A minibinder for the MGS-like domain of carbamoyl phosphate synthase

A methionine on a strand, flanked by helices, lay in the middle of the binding site on the target, the MGS-like domain of the carbamoyl phosphate synthase large chain from Clostridium perfringens. The 75-residue minibinder met this surface mainly through its first helix.

Target sequence: MYTGDKGKTILATIKKHDKKEFMELSKDLDKLGYNFIATTGTANELREAGIDAKEVRRIGEESPNIMDLIKNKEIDLVVNTPTKANDSKRDGFHIRRAAIERNIGVMTSLDTLKALVELQKEGAHNRELEVFNLI

Starting design: SPSYRALFLLAMEKARNELIKNNVDIEGAYYLFEKVFEEADFDSKKGLRKALRRLRRVLRAILKAAREEEEEEEE

Predicted starting complex, target first:
Amino acid sequence: MYTGDKGKTILATIKKHDKKEFMELSKDLDKLGYNFIATTGTANELREAGIDAKEVRRIGEESPNIMDLIKNKEIDLVVNTPTKANDSKRDGFHIRRAAIERNIGVMTSLDTLKALVELQKEGAHNRELEVFNLI
Amino acid sequence: SPSYRALFLLAMEKARNELIKNNVDIEGAYYLFEKVFEEADFDSKKGLRKALRRLRRVLRAILKAAREEEEEEEE
């Protein structure tokens, strides 16, 4: 059975300070048809907000982890807001690089994610973005 | 216009993604994108188009510089 019109899947790795704002945006994203995969802390907060979320292990943990999902093309959009810790910055870089190498879009800022939500709620055309041919 | 501002922010993220693809993920590059954003006129479509052209020019310049540096290291 073919189910080719699935909702897009977001991998969310959100620093603690940004989680409140992310949860507000996630309500809009859920209504827009996005599905969520996140690490344990973020997944629990999504569920507390009434949003279904799948759990995934962090990079460097046992398979299946974030890197496996990216490699297997199970992710359509990555939302990764960096942490202040140096080690967290290194993990974030690997996640972003791996996603981009596989043509998976990456949002590194909630301001950019908010812009995406606002445009999709207004019915803005992806064609207009492609017409600008910036990237 | 809030819509024009939002479109530019998405374009900035795409430009950042392109830098990361080419192994360029540095604060200096992001600072240059932010300057384009700060100086842009989002009250008109003409202003948005000008800002996008400037962003593309900055992106191309950064990528060109990164490619030239890589070639020098190979020598």

Nothing was measured at the bench, and every structure and effect described here was computed. Each variant was built on and compared with the working design, meaning the best sequence up to that point.

The first variant put asparagine in place of Leu9 in the binder's first helix and was predicted to diminish binding. The leucine had rested against target Ala115, and the variant could not be placed reliably on the target. A short polar amide was probably a poor partner for the alanine's methyl group.

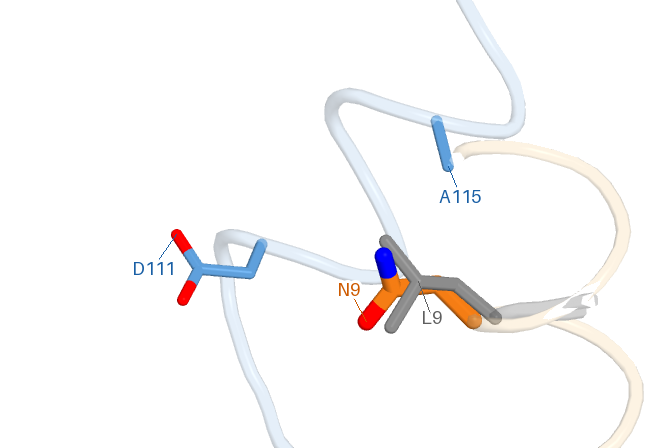
Asparagine in place of binder Leu9, with the old side chain gray, the new one orange, and target Asp111 and Ala115 blue. In every panel, a dashed line is a polar contact in that particular model; only those that persist from model to model count as bonds in the text.

Arginine in place of Glu13, one turn along the same helix, was predicted to be damaging. The glutamate had lain against target Met107, Thr108 and Thr112, hydrogen bonding to both threonines and to the Thr108 backbone. No dependable arrangement emerged with arginine, whose longer side chain donates hydrogen bonds and presumably could not take over an acceptor's role.

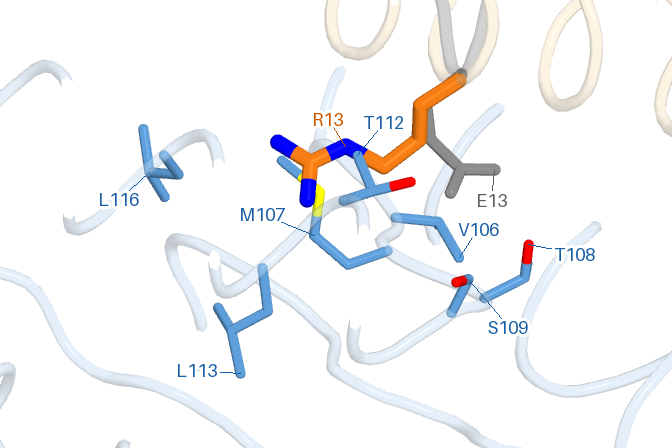
Arginine in place of binder Glu13, laid onto the earlier design's pose, with target Val106, Met107, Thr108 and Thr112.

Glutamate in place of Asn17, also in the first helix, brought a large predicted loss. The asparagine had touched target Ile100 and hydrogen bonded to the backbone of Val106. The variant's position was uncertain, but a longer, charged side chain lacking a donor group seemed ill suited to that stretch of backbone.

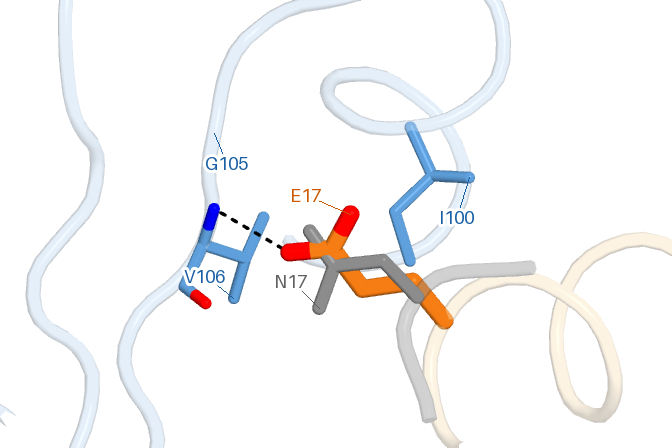
Glutamate in place of binder Asn17, with target Ile100, Gly105 and Val106.

Phenylalanine in place of Leu7 in the first helix, together with serine in place of Arg56 in the third, was predicted to be deleterious. Leu7 had nestled against target Leu119 and Leu129, while Arg56 had only grazed target Leu134. The aromatic ring may have fitted poorly among the leucines, but without a trustworthy model or separate variants, neither substitution could be blamed.

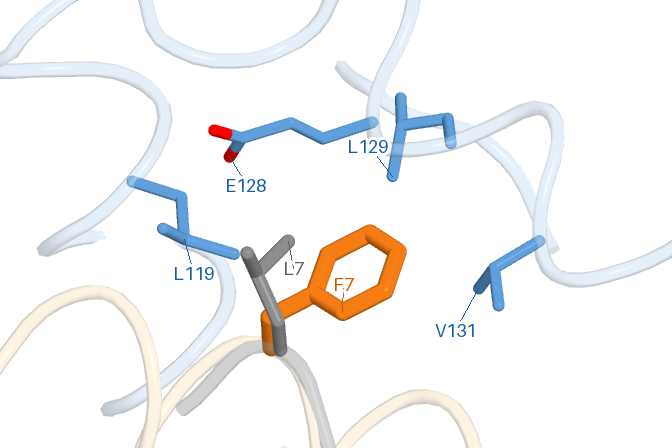
Phenylalanine in place of binder Leu7, with target Leu119, Glu128, Leu129 and Val131.

Methionine in place of Asn23, in the loop after the first helix, was predicted to be neutral. A hydrogen bond to target Arg97 gave way to packing against the same residue, apparently an even trade. The starting sequence remained the working design.

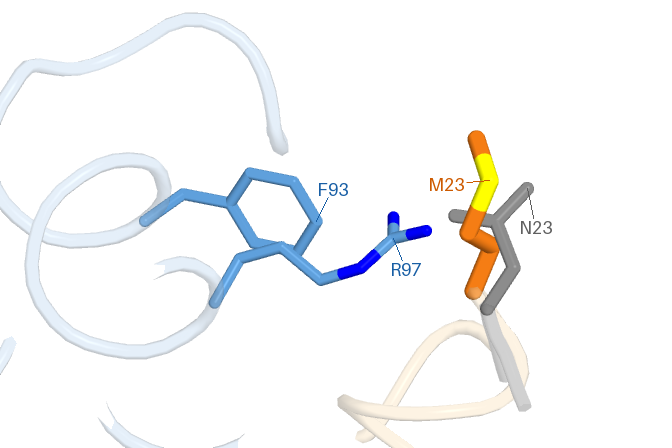
Methionine in place of binder Asn23, with target Phe93 and Arg97.

Glutamine in place of the binder's Glu13 was predicted to boost binding. It kept the glutamate's contacts with target Met107, Thr108 and Thr112, and added packing against Val106 and a hydrogen bond to that residue's backbone. An amide has nearly the shape of a carboxylate but can donate as well as accept hydrogen bonds, which likely suited the exposed backbone here. Gln13 entered the working design.

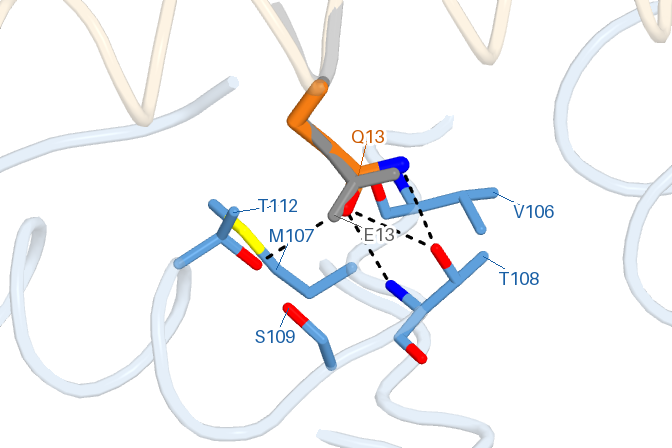
Glutamine in place of binder Glu13, with target Val106, Met107, Thr108, Ser109 and Thr112.

With histidine in place of the binder's Asn17, predicted binding diminished sharply. No convincing complex remained to show what became of the contacts with target Ile100 and the Val106 backbone. Histidine can form hydrogen bonds, so the difficulty may have been the bulk and geometry of its ring.

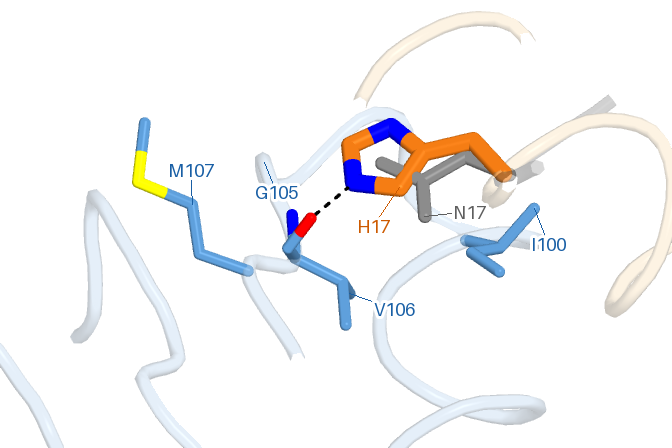
Histidine in place of binder Asn17, with target Ile100, Gly105, Val106 and Met107.

Methionine in place of the binder's Asn17 was predicted to be severely damaging, and the variant found no settled position. Methionine could in principle have packed against target Ile100, but it is longer than asparagine and probably offered nothing to replace the hydrogen bond to the Val106 backbone.

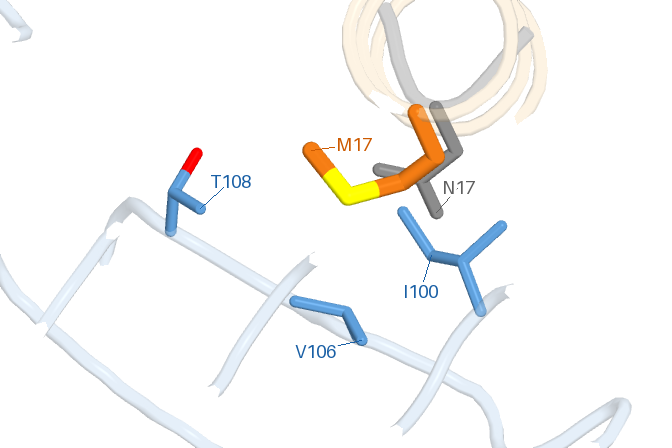
Methionine in place of binder Asn17, with target Ile100, Val106 and Thr108.

Glutamine in place of Leu10, in the first helix, gave a large predicted loss. In the working design, this leucine sat among target Met107, Ala115, Leu116 and Leu119. The new contacts could not be established, but burying a polar amide in such a hydrophobic patch was likely costly.

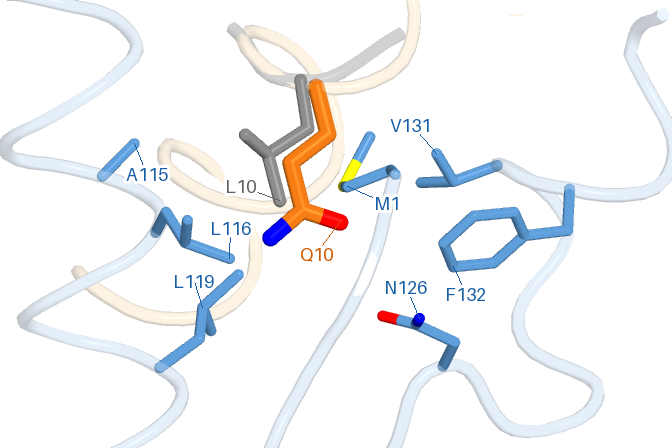
Glutamine in place of binder Leu10, laid onto the earlier design's pose, with target Ala115, Leu116, Leu119 and Phe132.

Tryptophan in place of the binder's Gln13 was predicted to be strongly deleterious. The glutamine had fitted along target Val106, Met107, Thr108 and Thr112, hydrogen bonding to both backbone and side chains. The variant yielded no reliable complex, plausibly because the indole was too large for this spot and could not reproduce the amide's bonding.

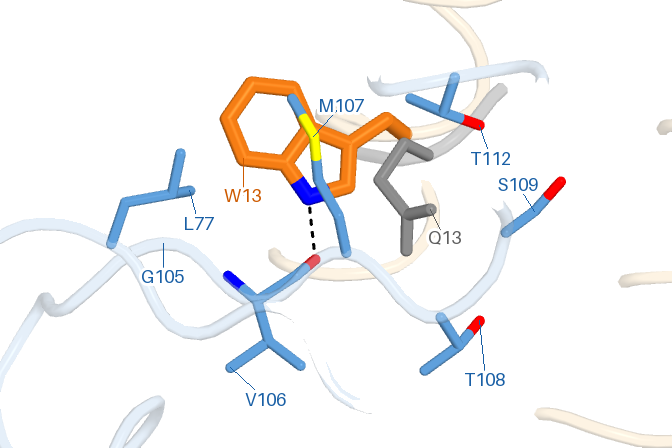
Tryptophan in place of binder Gln13, with target Leu77, Val106, Met107, Thr108 and Thr112.

Glutamate in place of Lys14 and glutamine in place of Asn17, both in the first helix, together produced a steep predicted loss. Lys14 had touched target Met1 and Phe132, and Asn17 had held its bond to the target's Val106 backbone. The variant's placement was unresolved. Glutamine's extra length would fit the pattern of the other Asn17 substitutions, but the charge reversal at position 14 could also have contributed.

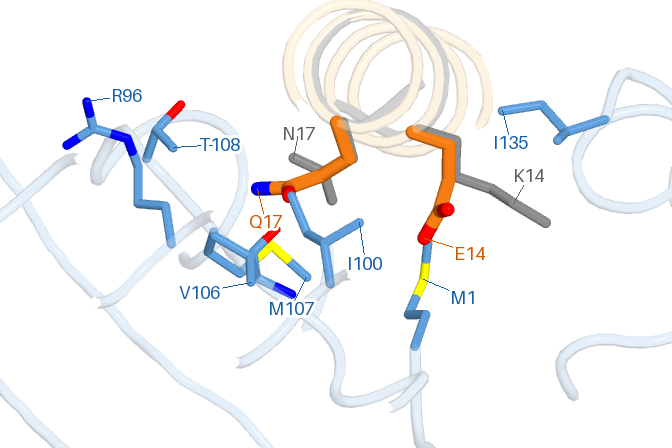
Glutamine in place of binder Asn17 and glutamate in place of Lys14, laid onto the earlier design's pose, with target Met1, Ile100, Val106 and Ile135.

Lysine in place of the binder's Leu9 was predicted to be tolerated, with binding about unchanged. Contact with target Ala115 was exchanged for packing and a salt bridge with Asp111, and binder Arg16 gained a hydrogen bond to target Thr112. Lysine's reach and charge apparently offered compensation that asparagine had not. The substitution was not carried forward.

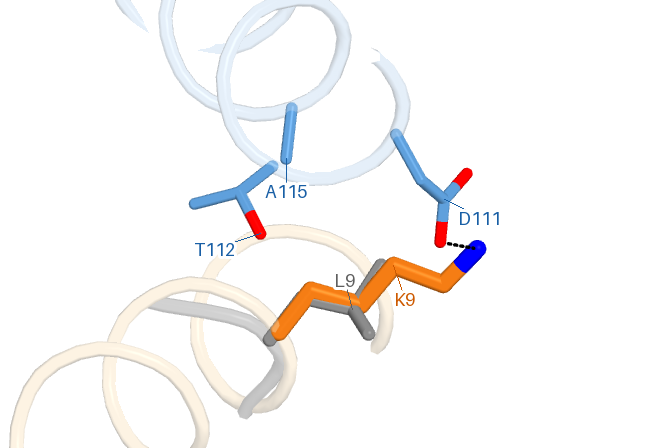
Lysine in place of binder Leu9, with target Asp111, Thr112 and Ala115.

Asparagine in place of Ser3, in the loop before the first helix, was predicted to be advantageous. The serine had hydrogen bonded to target Glu122, whereas the asparagine bonded to Glu118, a turn earlier on the same target helix. The new bond may have had better geometry, though the contacts alone did not explain the gain. Asn3 was kept.

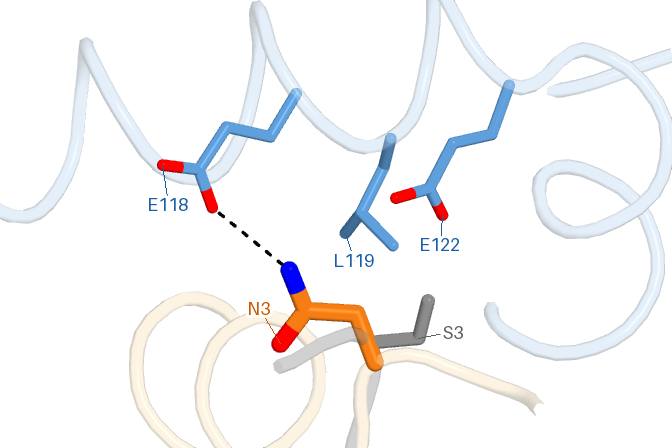
Asparagine in place of binder Ser3, with target Glu118, Leu119 and Glu122.

Combining glutamine in place of the binder's Lys14 with aspartate in place of its Asn23 gave a predicted gain. Lys14 had by then been hydrogen bonding to target Asn133, while Gln14 bonded to the backbone of Phe132 and lay against Leu134 and Ile135 in the target's tail. Asp23 turned the hydrogen bond with target Arg97 into a salt bridge. Elsewhere, binder Arg56 picked up target Ile135, and binder Leu10 lost touch with target Met107. A closer fit to the tail, the charge pairing or both could have been responsible, and both substitutions joined the working design.

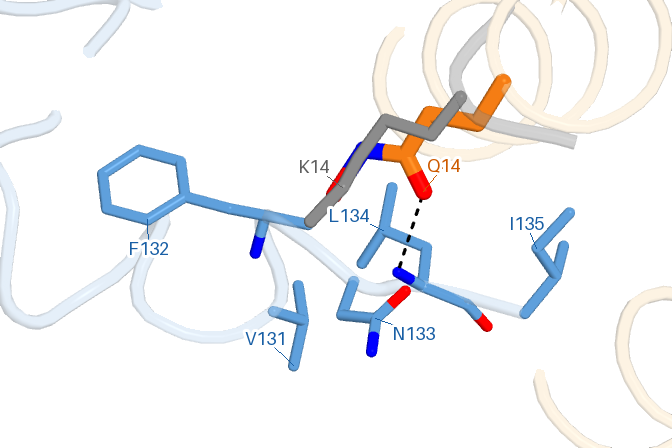
Glutamine in place of binder Lys14, with target Val131, Phe132, Asn133, Leu134 and Ile135.

Glutamate in place of Gln13, restoring the binder's original residue, was predicted to diminish binding greatly. The glutamate still touched target Met107, Thr108 and Thr112 and hydrogen bonded to both threonines and the Thr108 backbone, but packing against Val106 disappeared. That small difference hardly accounted for so large a loss, which may instead have reflected the cost of burying a negative charge beside backbone carbonyls. Gln13 stayed.

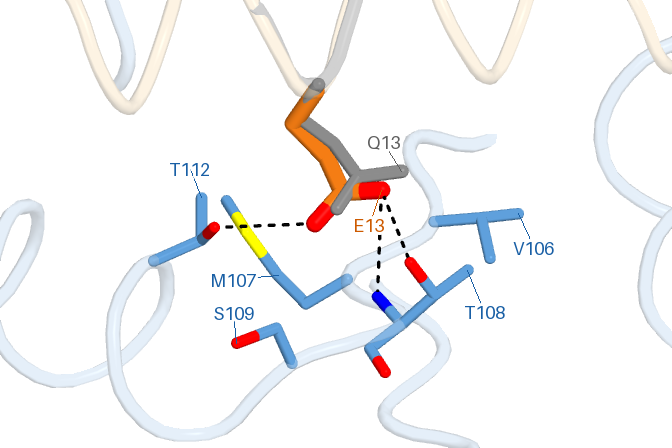
Glutamate in place of binder Gln13, with target Val106, Met107, Thr108, Ser109 and Thr112.

Isoleucine in place of Leu52, in the binder's third helix, was predicted to be neutral. The leucine had just brushed target Leu134, and the isoleucine leaned on Phe132. Binder Glu18 and Leu55 gained contact with target Ile135 and Leu134, respectively, while binder Gln14 and Arg56 let go of Ile135. The Arg56 hydrogen bond also moved from the backbone of target Leu134 to that of Asn133. These shifts appeared to cancel out, and the working design kept Leu52.

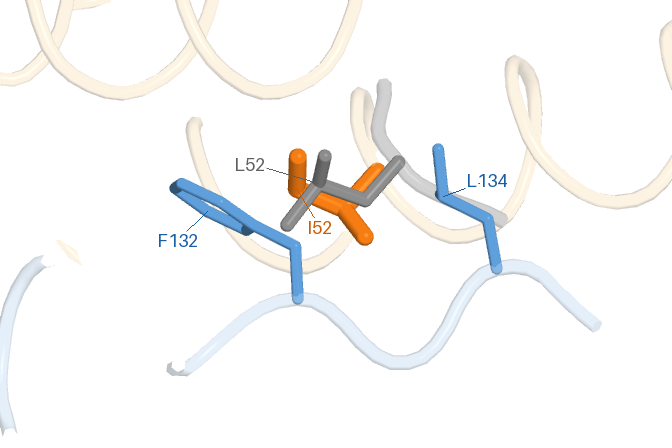
Isoleucine in place of binder Leu52, with target Phe132 and Leu134.

The best design overall carried asparagine in place of Ser3, glutamine in place of Glu13, glutamine in place of Lys14 and aspartate in place of Asn23. It represented a large predicted gain over the start, and its interface was modelled with confidence.

Final design: SPNYRALFLLAMQQARNELIKNDVDIEGAYYLFEKVFEEADFDSKKGLRKALRRLRRVLRAILKAAREEEEEEEE

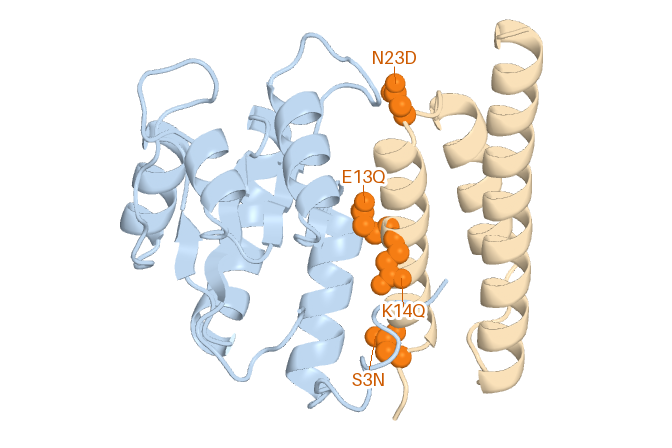
The whole final complex, with the target pale blue, the binder pale orange and the side chains that differ from the start as orange spheres.

For this target, the predictions favored a binder helix that presented neutral amides to the backbone around target Val106 and Thr108, with glutamine at position 13 and asparagine at 17. They also favored hydrophobic packing on either side, particularly binder Leu10 against target Leu116 and Leu119. Binder Ala6 and Leu7 extended that patch, and Ile20 covered target Arg96, Arg97 and Ile100, although none of these was varied alone. At the edges, the preferred binder residues were Asn3 near target Glu118 and, as a pair, Gln14 against the target's tail and Asp23 opposite target Arg97. Position 9 accepted either leucine for packing or lysine for a salt bridge. The predictions argued against charge or bulk at position 13, any of the tried replacements for Asn17, a polar side chain at 10 and a short polar one at 9.